Fitting an antibody to a Bacteroidales response regulator domain

How does an antibody grip a surface where greasy and charged side chains sit side by side? The site on this target, a response regulatory domain-containing protein from Bacteroidales, is largely helical and mixes leucine and alanine with lysine, arginine and aspartate. Covering the nonpolar groups is usually rewarding, but stripping water from the charges next door has a cost.

Target sequence: MEPEKRPIILIAEDDESNYLLLFALLKRDYQIIHAHDGIEAIQLFKNFPPDAILMDIKMPHMDGLTAMQTIREIDHDIPIIVVSAYAYEQDKQTAYSCGCNAYIMKPVDAKKLTSTISLLLSIKEHHISIH

Starting antibody Fv: VH: QVQLQESGAGLVKPSETLSLTCGVAGGSIRGGWWSWIRQPPGKGLEWIGEIDDSGSTDYNPSLKSRVTISVDTSKSQFSLKLSSVTAADTAVYYCARGGTGSGLSYAFLYWGQGTLVTVSS VL: DIQMTQSPSILSASVGDRVTITCRASQSGIGGPAWYQQKPGKAPTLVIYDADTLASGVPSRFSGTESGTEFTLTISSLQPDDFATYYCQQDFYDLITFGQGTKLEIK

In silico complex, binder last:
């Protein structure tokens, strides 16, 4: 039986080419909402709560770390996956300290991204089903 | 489980609009992206485009100026219009859908039986 | 131009033969390639997805490989039911492309 409704992924990404790649990778299994910066990510999260978030770090107006911290003040449990070009271990540690659940390096490995989303949503679904 | 069936006129005059409908049964039309694929007689497969239940579309760039795909979720149907047809548009037209889950969603698991549309004077 | 190029276009073989069909993409796609079998007058049916995973109900004599942009479909011991046309397919961002097909004929 096919699912009636696909899980909703909010993608916060300011670069259109990077967004279109992520959209093409995910559109078949997920419904996609696009935020162009951290401010829009917070606005969309509040108005149209997603099931998970893909968060780029470097964005105009408000970066992904700040956006993620703000979201964590509202929802401690929503899966947040950071997608970043930054390779240094300190950048990864900073992202985790701000509340991400996973850190994925650009260029994005499609299998790693899709398996990470599936795993994190599975954990969230099980948690919800208990209640 | 998902079943797809194409319907529409099998003969279309040159310069007119080809119009087809795909009925969806055995599953929800709200659950994914739905494609049109065609195959000229004796030739290979060509993807035309796709639509989801919100009405978002992607079209093959070579056909984009002539293609409209639409969805009617209340009737569990999606449709193809191809304008300004020529003999080159004579083909078997299929509706199709990918599977669910990693890897399988990039592949077409479900296909209609196909319907031949002939463009002829 | 994005292309999927299959070889050979026609392959003549006997029952029991091991056959290999090759598909080359002109650039990297997203997701693994798929392979389809099509018999005359019928819709294609999925054989392999994600480069090397068998679709449900497909016999284990079918296998697939991927190396960069080169993909293969192999049938280890050809059976009468396997004579058909085979297509590779991949997703290229906002364009889905099929190979031109390989007709597998009885020798």
């Amino acid at each position: 039986m096919e699912p009636e409704k696909r899980p909703i992924i909010l993608i916060a990404e300011d670069d259109e080419s990077n967004y279109l790649l992520l959209f093409a990778l995910l559109k078949r299994d997920y419904q996609i909402i696009h935020a162009h910066d951290g401010i829009e990510a917070i606005q969309l999260f509040k108005n149209f709560p997603p099931d998970a978030i893909l968060m780029d770090i470097k964005m105009p107006h408000m970066d992904g770390l700040t956006a993620m911290q703000t979201i964590r003040e509202i929802d401690h449990d929503i899966p947040i996956i950071v997608v970043s070009a930054y390779a240094y271990e300190q950048d990864k540690q900073t992202a985790y300290s701000c509340g991400c659940n996973a850190y994925i390096m650009k260029p994005v490995d499609a299998k790693k991204l899709t398996s990470t989303i599936s795993l994190l949503l599975s954990i969230k679904e099980h948690h919800i089903s208990i209640h | 489980q998902v079943q797809l069936q194409e319907s529409g006129a099998g003969l279309v005059k040159p310069s007119e609009t080809l119009s087809l409908t795909c009925g969806v049964a055995g599953g929800s039309i709200r659950g994914g992206w739905w494609s049109w694929i065609r195959q000229p007689p004796g030739k290979g497969l060509e993807w035309i485009g796709e639509i989801d239940d919100s009405g978002s579309t992607d079209y093959n760039p070579s056909l984009k100026s002539r293609v409209t795909i639409s969805v009617d979720t209340s009737k569990s149907q999606f449709s193809l219009k191809l304008s300004s047809v020529t003999a080159a548009d004579t083909a078997v037209y299929y509706c199709a859908r990918g599977g669910t889950g990693s890897g399988l969603s990039y592949a077409f698991l479900y296909w209609g039986q196909g319907t031949l549309v002939t463009v002829s004077s | 131009d994005i292309q999927m190029t299959q070889s050979p276009s026609i392959l003549s073989a006997s029952v029991g033969d091991r056959v290999t069909i090759t598909c080359r993409a002109s650039q990297s796609g997203i997701g693994g390639p798929a392979w389809y079998q099509q018999k005359p007058g019928k819709a294609p049916t999925l054989v392999i997805y994600d480069a090397d995973t068998l679709a449900s109900g497909v016999p284990s004599r079918f296998s697939g490989t991927e190396s960069g942009t080169e993909f293969t479909l192999t049938i280890s011991s050809l059976q009468p039911d396997d004579f058909a046309t085979y297509y590779c397919q991949q997703d290229f961002y906002d364009l889905i492309t099929f190979g031109q097909g390989t007709k597998l004929e009885i020798k």

All structures and outcomes here come from computation rather than experiment. Binder residues carry H: or L: for the heavy or light chain, target residues have no prefix, and numbering is sequential along each chain. Each candidate is made from, and compared with, the best design so far, the incumbent.

1. What does H:S28→D/H:D58→N do? H:S28 in CDR-H1 grazes E4, while H:D58 in CDR-H2 forms a salt bridge with K27. Prediction: The modelled interface deteriorates, and no reliable pose emerges. Losing the charge opposite K27 is a plausible cause, though the two substitutions cannot be separated.

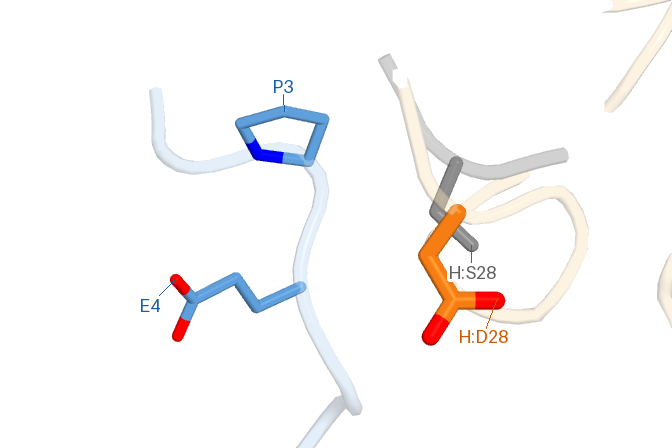
H:S28→D near P3 and E4, with the old side chain gray, the new one orange and target residues blue. Each close-up shows one of several predicted models, with close polar atoms joined by dashes; some don't hold up in repeat predictions, and the text doesn't count them.

2. How does H:D58→W/H:T100→R fare? H:D58 pairs with K27, and H:T100 in CDR-H3 brushes E2, P3 and D29. Prediction: This candidate comes out far behind, with no dependable placement. Tryptophan cannot replace the salt bridge, and either larger side chain may crowd the interface.

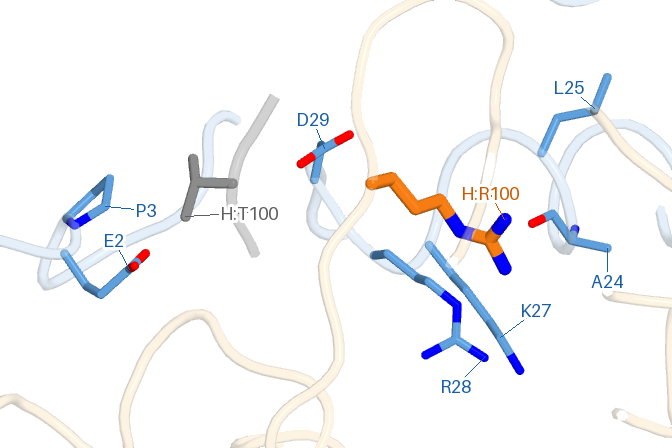
H:T100→R overlaid on the incumbent's pose, with target residues including E2, P3 and D29.

3. What about two aromatics, H:D52→W/H:T100→F? H:D52 in CDR-H2 makes a salt bridge with R6, while H:T100 has only glancing contacts. Prediction: The pair is expected to hurt badly. The pose is uncertain, so excess bulk and the lost charge are only possible explanations.

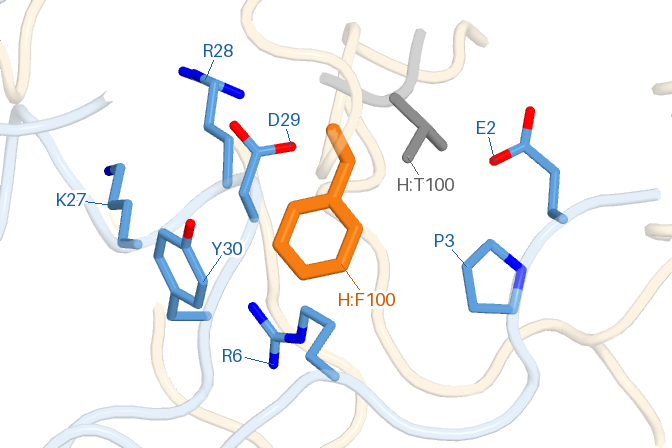
H:T100→F overlaid on the incumbent's pose, with target residues including P3, R6 and D29.

4. Does H:Y110→L matter? This CDR-H3 tyrosine only just reaches E2. Prediction: Leucine is computed to be strongly unfavorable, leaving no trustworthy pose. So faint a contact does not explain this; the ring may instead support the loop's shape.

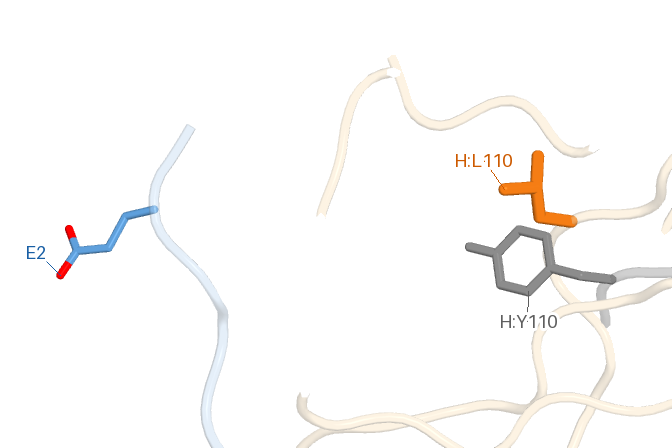
H:Y110→L beside E2.

5. What follows from H:S105→E/L:Y93→L? H:S105 in CDR-H3 hydrogen-bonds to D29, and L:Y93 in CDR-L3 rests against L21 and A24. Prediction: The modelled interface deteriorates sharply, and the binder cannot be placed with confidence. Glutamate could repel D29, but the leucine's share is unknown.

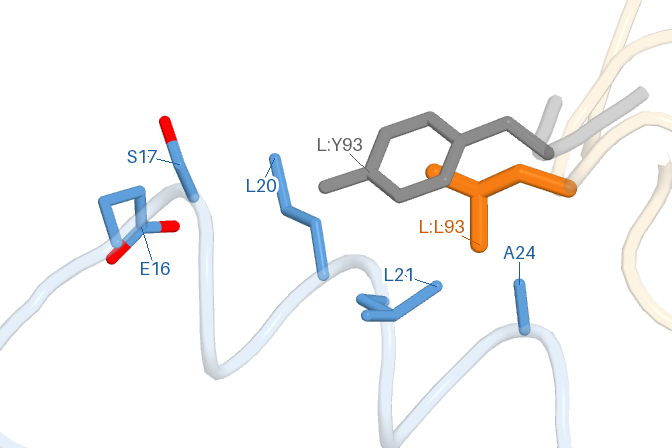
L:Y93→L overlaid on the incumbent's pose, near L20, L21 and A24.

6. What do two tyrosines, H:G31→Y/L:I30→Y, bring? H:G31 in CDR-H1 skims P3, E4 and R6, while L:I30 in CDR-L1 lies against A24 and L25. Prediction: Together they are predicted to destabilize the complex greatly. No clear pose results, perhaps because one or both rings lack room.

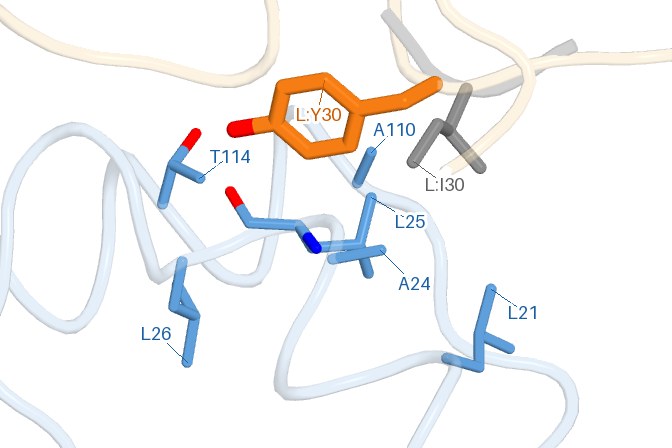
L:I30→Y overlaid on the incumbent's pose, near L21, A24 and L25.

7. How does H:S102→P/L:Y93→V compare? H:S102 in CDR-H3 lightly touches D29 and T114, and L:Y93 covers L21 and A24. Prediction: The modelled interface improves, and this candidate becomes the incumbent. Proline settles against T114 and valine keeps the L21 contact, although the H:D52 salt bridge to R6 disappears. Proline may stiffen the loop while adding nonpolar contact, but either substitution could be responsible.

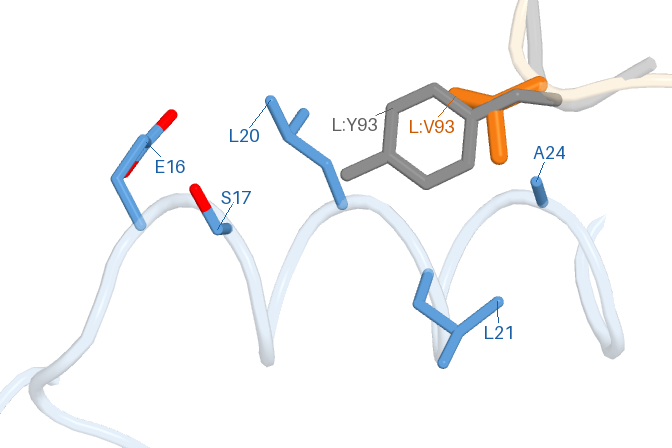
L:Y93→V near L20, L21 and A24.

8. Does one more carbon, L:V93→I, change anything? The valine sits against L21. Prediction: The two designs come out about level, so valine stays. Isoleucine also meets L21, and H:Y106 gains contact with R28. Either branched side chain seems adequate for this patch.

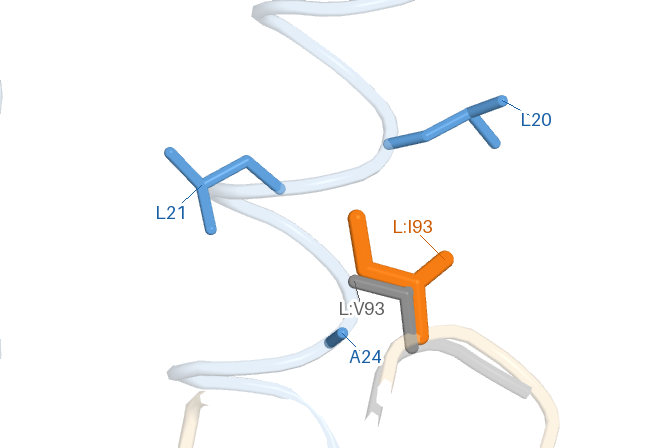
L:V93→I beside L20, L21 and A24.

9. What happens with H:E50→D? This CDR-H2 glutamate forms salt bridges with both K27 and R28. Prediction: The substitution is computed to be highly unfavorable, with no convincing pose. Aspartate keeps the charge but is one methylene shorter, suggesting that reach matters here.

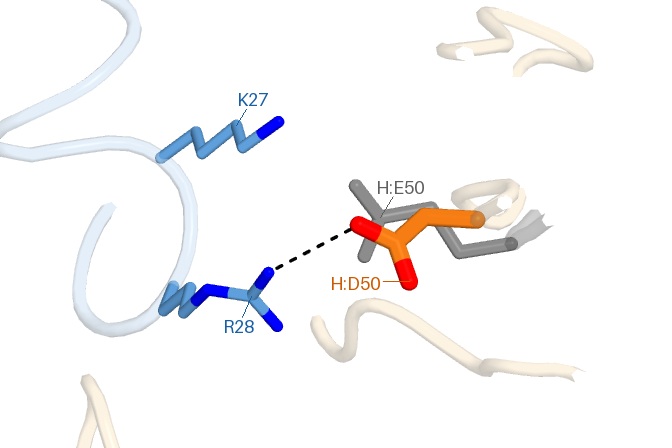
H:E50→D with K27 and R28.

10. What is the effect of H:Y106→L? This CDR-H3 tyrosine leans on L25 and hydrogen-bonds to its backbone. Prediction: Leucine is expected to help and is carried forward. It only grazes A24, L25 and R28, but H:W33 now packs against R28, while in CDR-L2, L:D50 contacts K111 and L:D52 forms a salt bridge with it. The smaller side chain may let the surrounding loops settle closer.

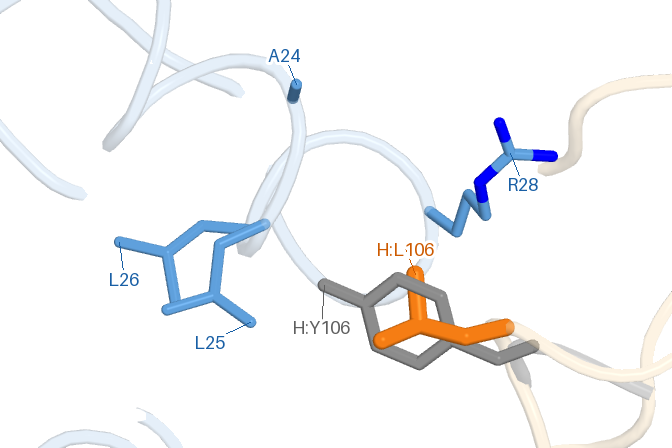
H:Y106→L near A24, L25, L26 and R28.

11. Where does L:G31→A/L:D91→L land? L:G31 in CDR-L1 brushes A110, and L:D91 in CDR-L3 makes a salt bridge with R28. Prediction: It comes out ahead and takes over as incumbent. Alanine lightly touches L25 and A110, leucine skims A24, L25 and R28, and L:I30 gains packing against L21. Nonpolar groups may suit this patch, especially as R28 still has H:E50 for a partner, but neither substitution is tested alone.

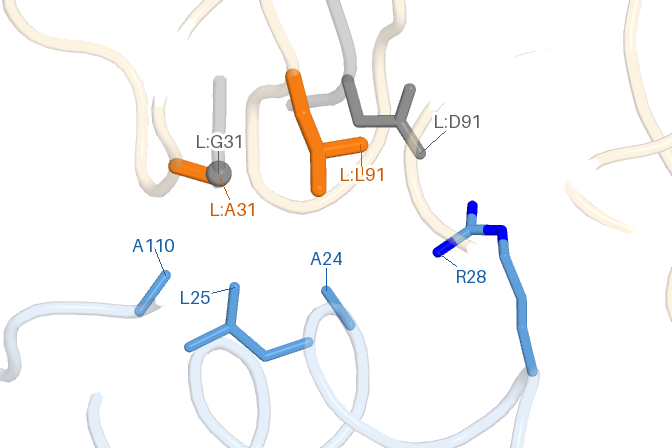
L:D91→L and L:G31→A with A24, L25, R28 and A110.

12. What comes of H:W33→Y/H:P102→N? H:W33 in CDR-H1 lies across K27 and R28 and hydrogen-bonds to the K27 backbone. H:P102 by now contacts T114, S115 and S118. Prediction: The pair is predicted to destabilize the complex severely, leaving its geometry uncertain. A smaller ring and a more flexible, polar loop may each cost packing.

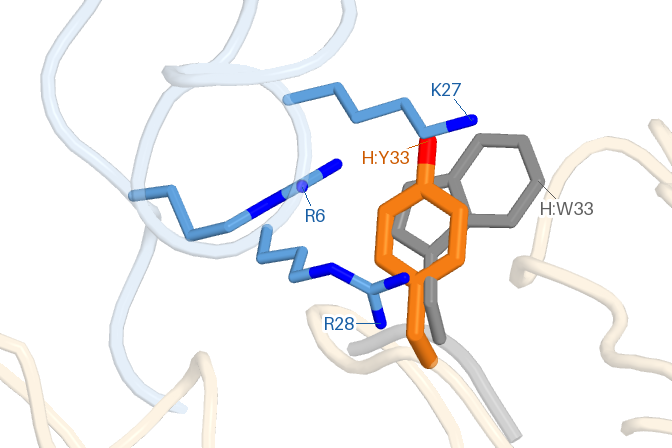
H:W33→Y near R6, K27 and R28.

13. How does H:S105→Q play out? The serine makes a hydrogen bond to D29. Prediction: Glutamine falls far behind the incumbent. It hydrogen-bonds to the L25 backbone instead and presses against R28 and D29. This position seems to need a short polar group, a reading consistent with the earlier glutamate candidate.

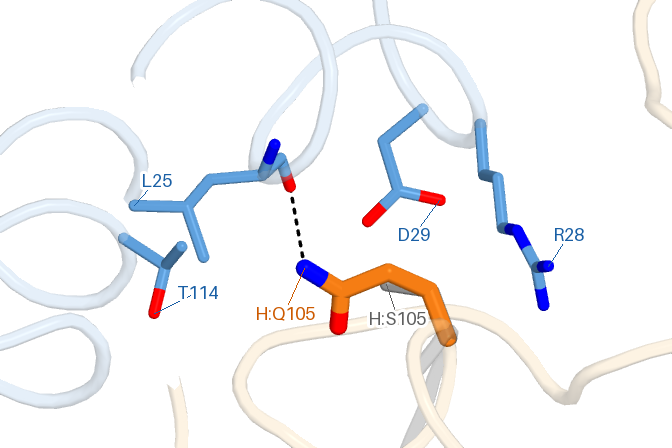
H:S105→Q with L25, R28, D29 and T114.

14. Does H:R30→S shift the balance? This CDR-H1 arginine rests on P3. Prediction: The modelled interface is essentially unchanged, and arginine is retained. Serine also contacts P3, so neither length nor positive charge appears important here.

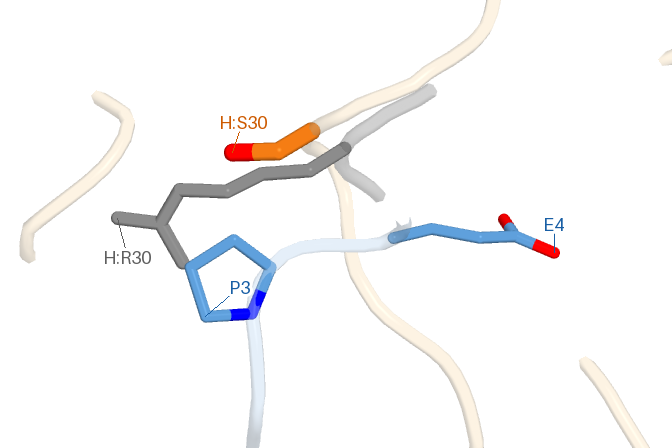
H:R30→S beside P3 and E4.

15. What about H:G101→D/H:L106→N in CDR-H3? The H:G101 backbone hydrogen-bonds to D29, and H:L106 now sits against L25. Prediction: This combination is expected to hurt greatly. Asparagine hydrogen-bonds to R28, but aspartate merely grazes D29, and H:P102 loses its T114 contact. Charge repulsion and lost nonpolar packing on L25 could both contribute.

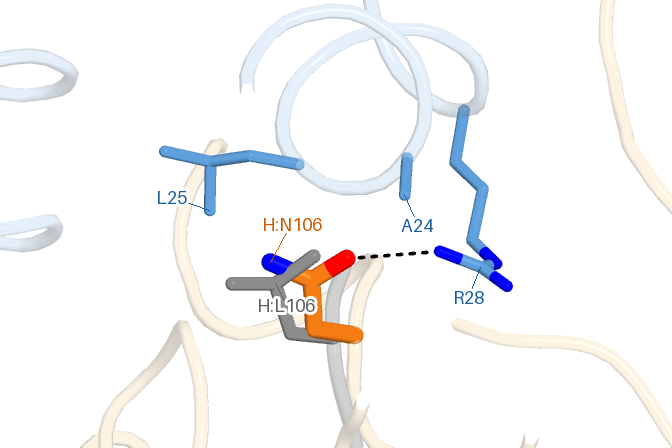
H:L106→N near A24, L25 and R28.

16. What does H:G101→L do? Again, the glycine holds D29 through a backbone hydrogen bond. Prediction: Leucine is computed to be unfavorable, so glycine stays. The hydrogen bond gives way to a faint contact, and H:P102 again leaves T114. Both replacements at this position show these losses, suggesting that a side chain here distorts the loop.

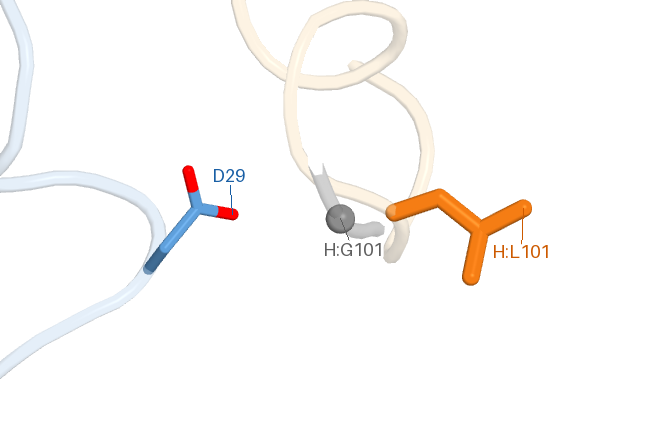
H:G101→L beside D29.

The best design overall is candidate 11, which carries H:S102→P/H:Y106→L/L:G31→A/L:D91→L/L:Y93→V. It comes out far ahead of the start in the prediction, with a confidently modelled interface.

Final sequence: VH: QVQLQESGAGLVKPSETLSLTCGVAGGSIRGGWWSWIRQPPGKGLEWIGEIDDSGSTDYNPSLKSRVTISVDTSKSQFSLKLSSVTAADTAVYYCARGGTGPGLSLAFLYWGQGTLVTVSS VL: DIQMTQSPSILSASVGDRVTITCRASQSGIAGPAWYQQKPGKAPTLVIYDADTLASGVPSRFSGTESGTEFTLTISSLQPDDFATYYCQQLFVDLITFGQGTKLEIK

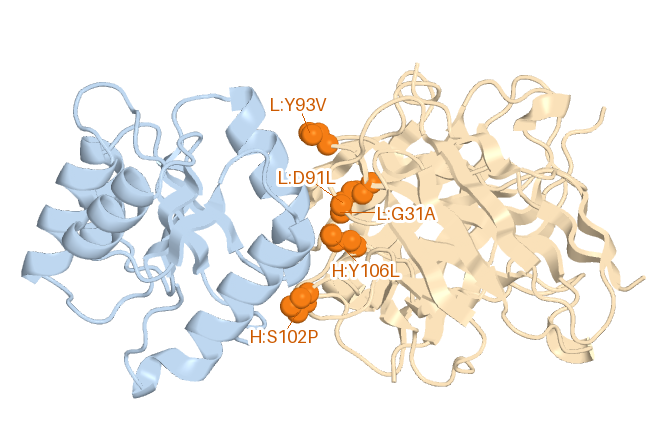
The final complex, with the target pale blue, the binder pale orange and side chains that differ from the start as orange spheres.

What does this target want? At its charged center, the predictions favor acids facing K27 and R28: a full-length glutamate at H:50 and probably aspartate at H:58, with H:W33 lying across both basic residues. L:D52 supplies another acid opposite K111. D29 is best met by small residues, through the backbone of H:G101 and the hydroxyl of H:S105.

Elsewhere, the predictions favor modest nonpolar side chains: H:L106, L:I30 and valine or isoleucine at L:93 over L20, L21 and L25, with L:A31 and L:L91 nearby, and H:P102 against T114, S115 and S118. The salt bridges from H:D52 and L:D91 appear dispensable, and H:30 tolerates serine. The models argue against shortening H:E50, enlarging H:G101 or H:S105, and trading H:Y110 for leucine. New bulky aromatics also look risky, though that evidence comes only from paired substitutions.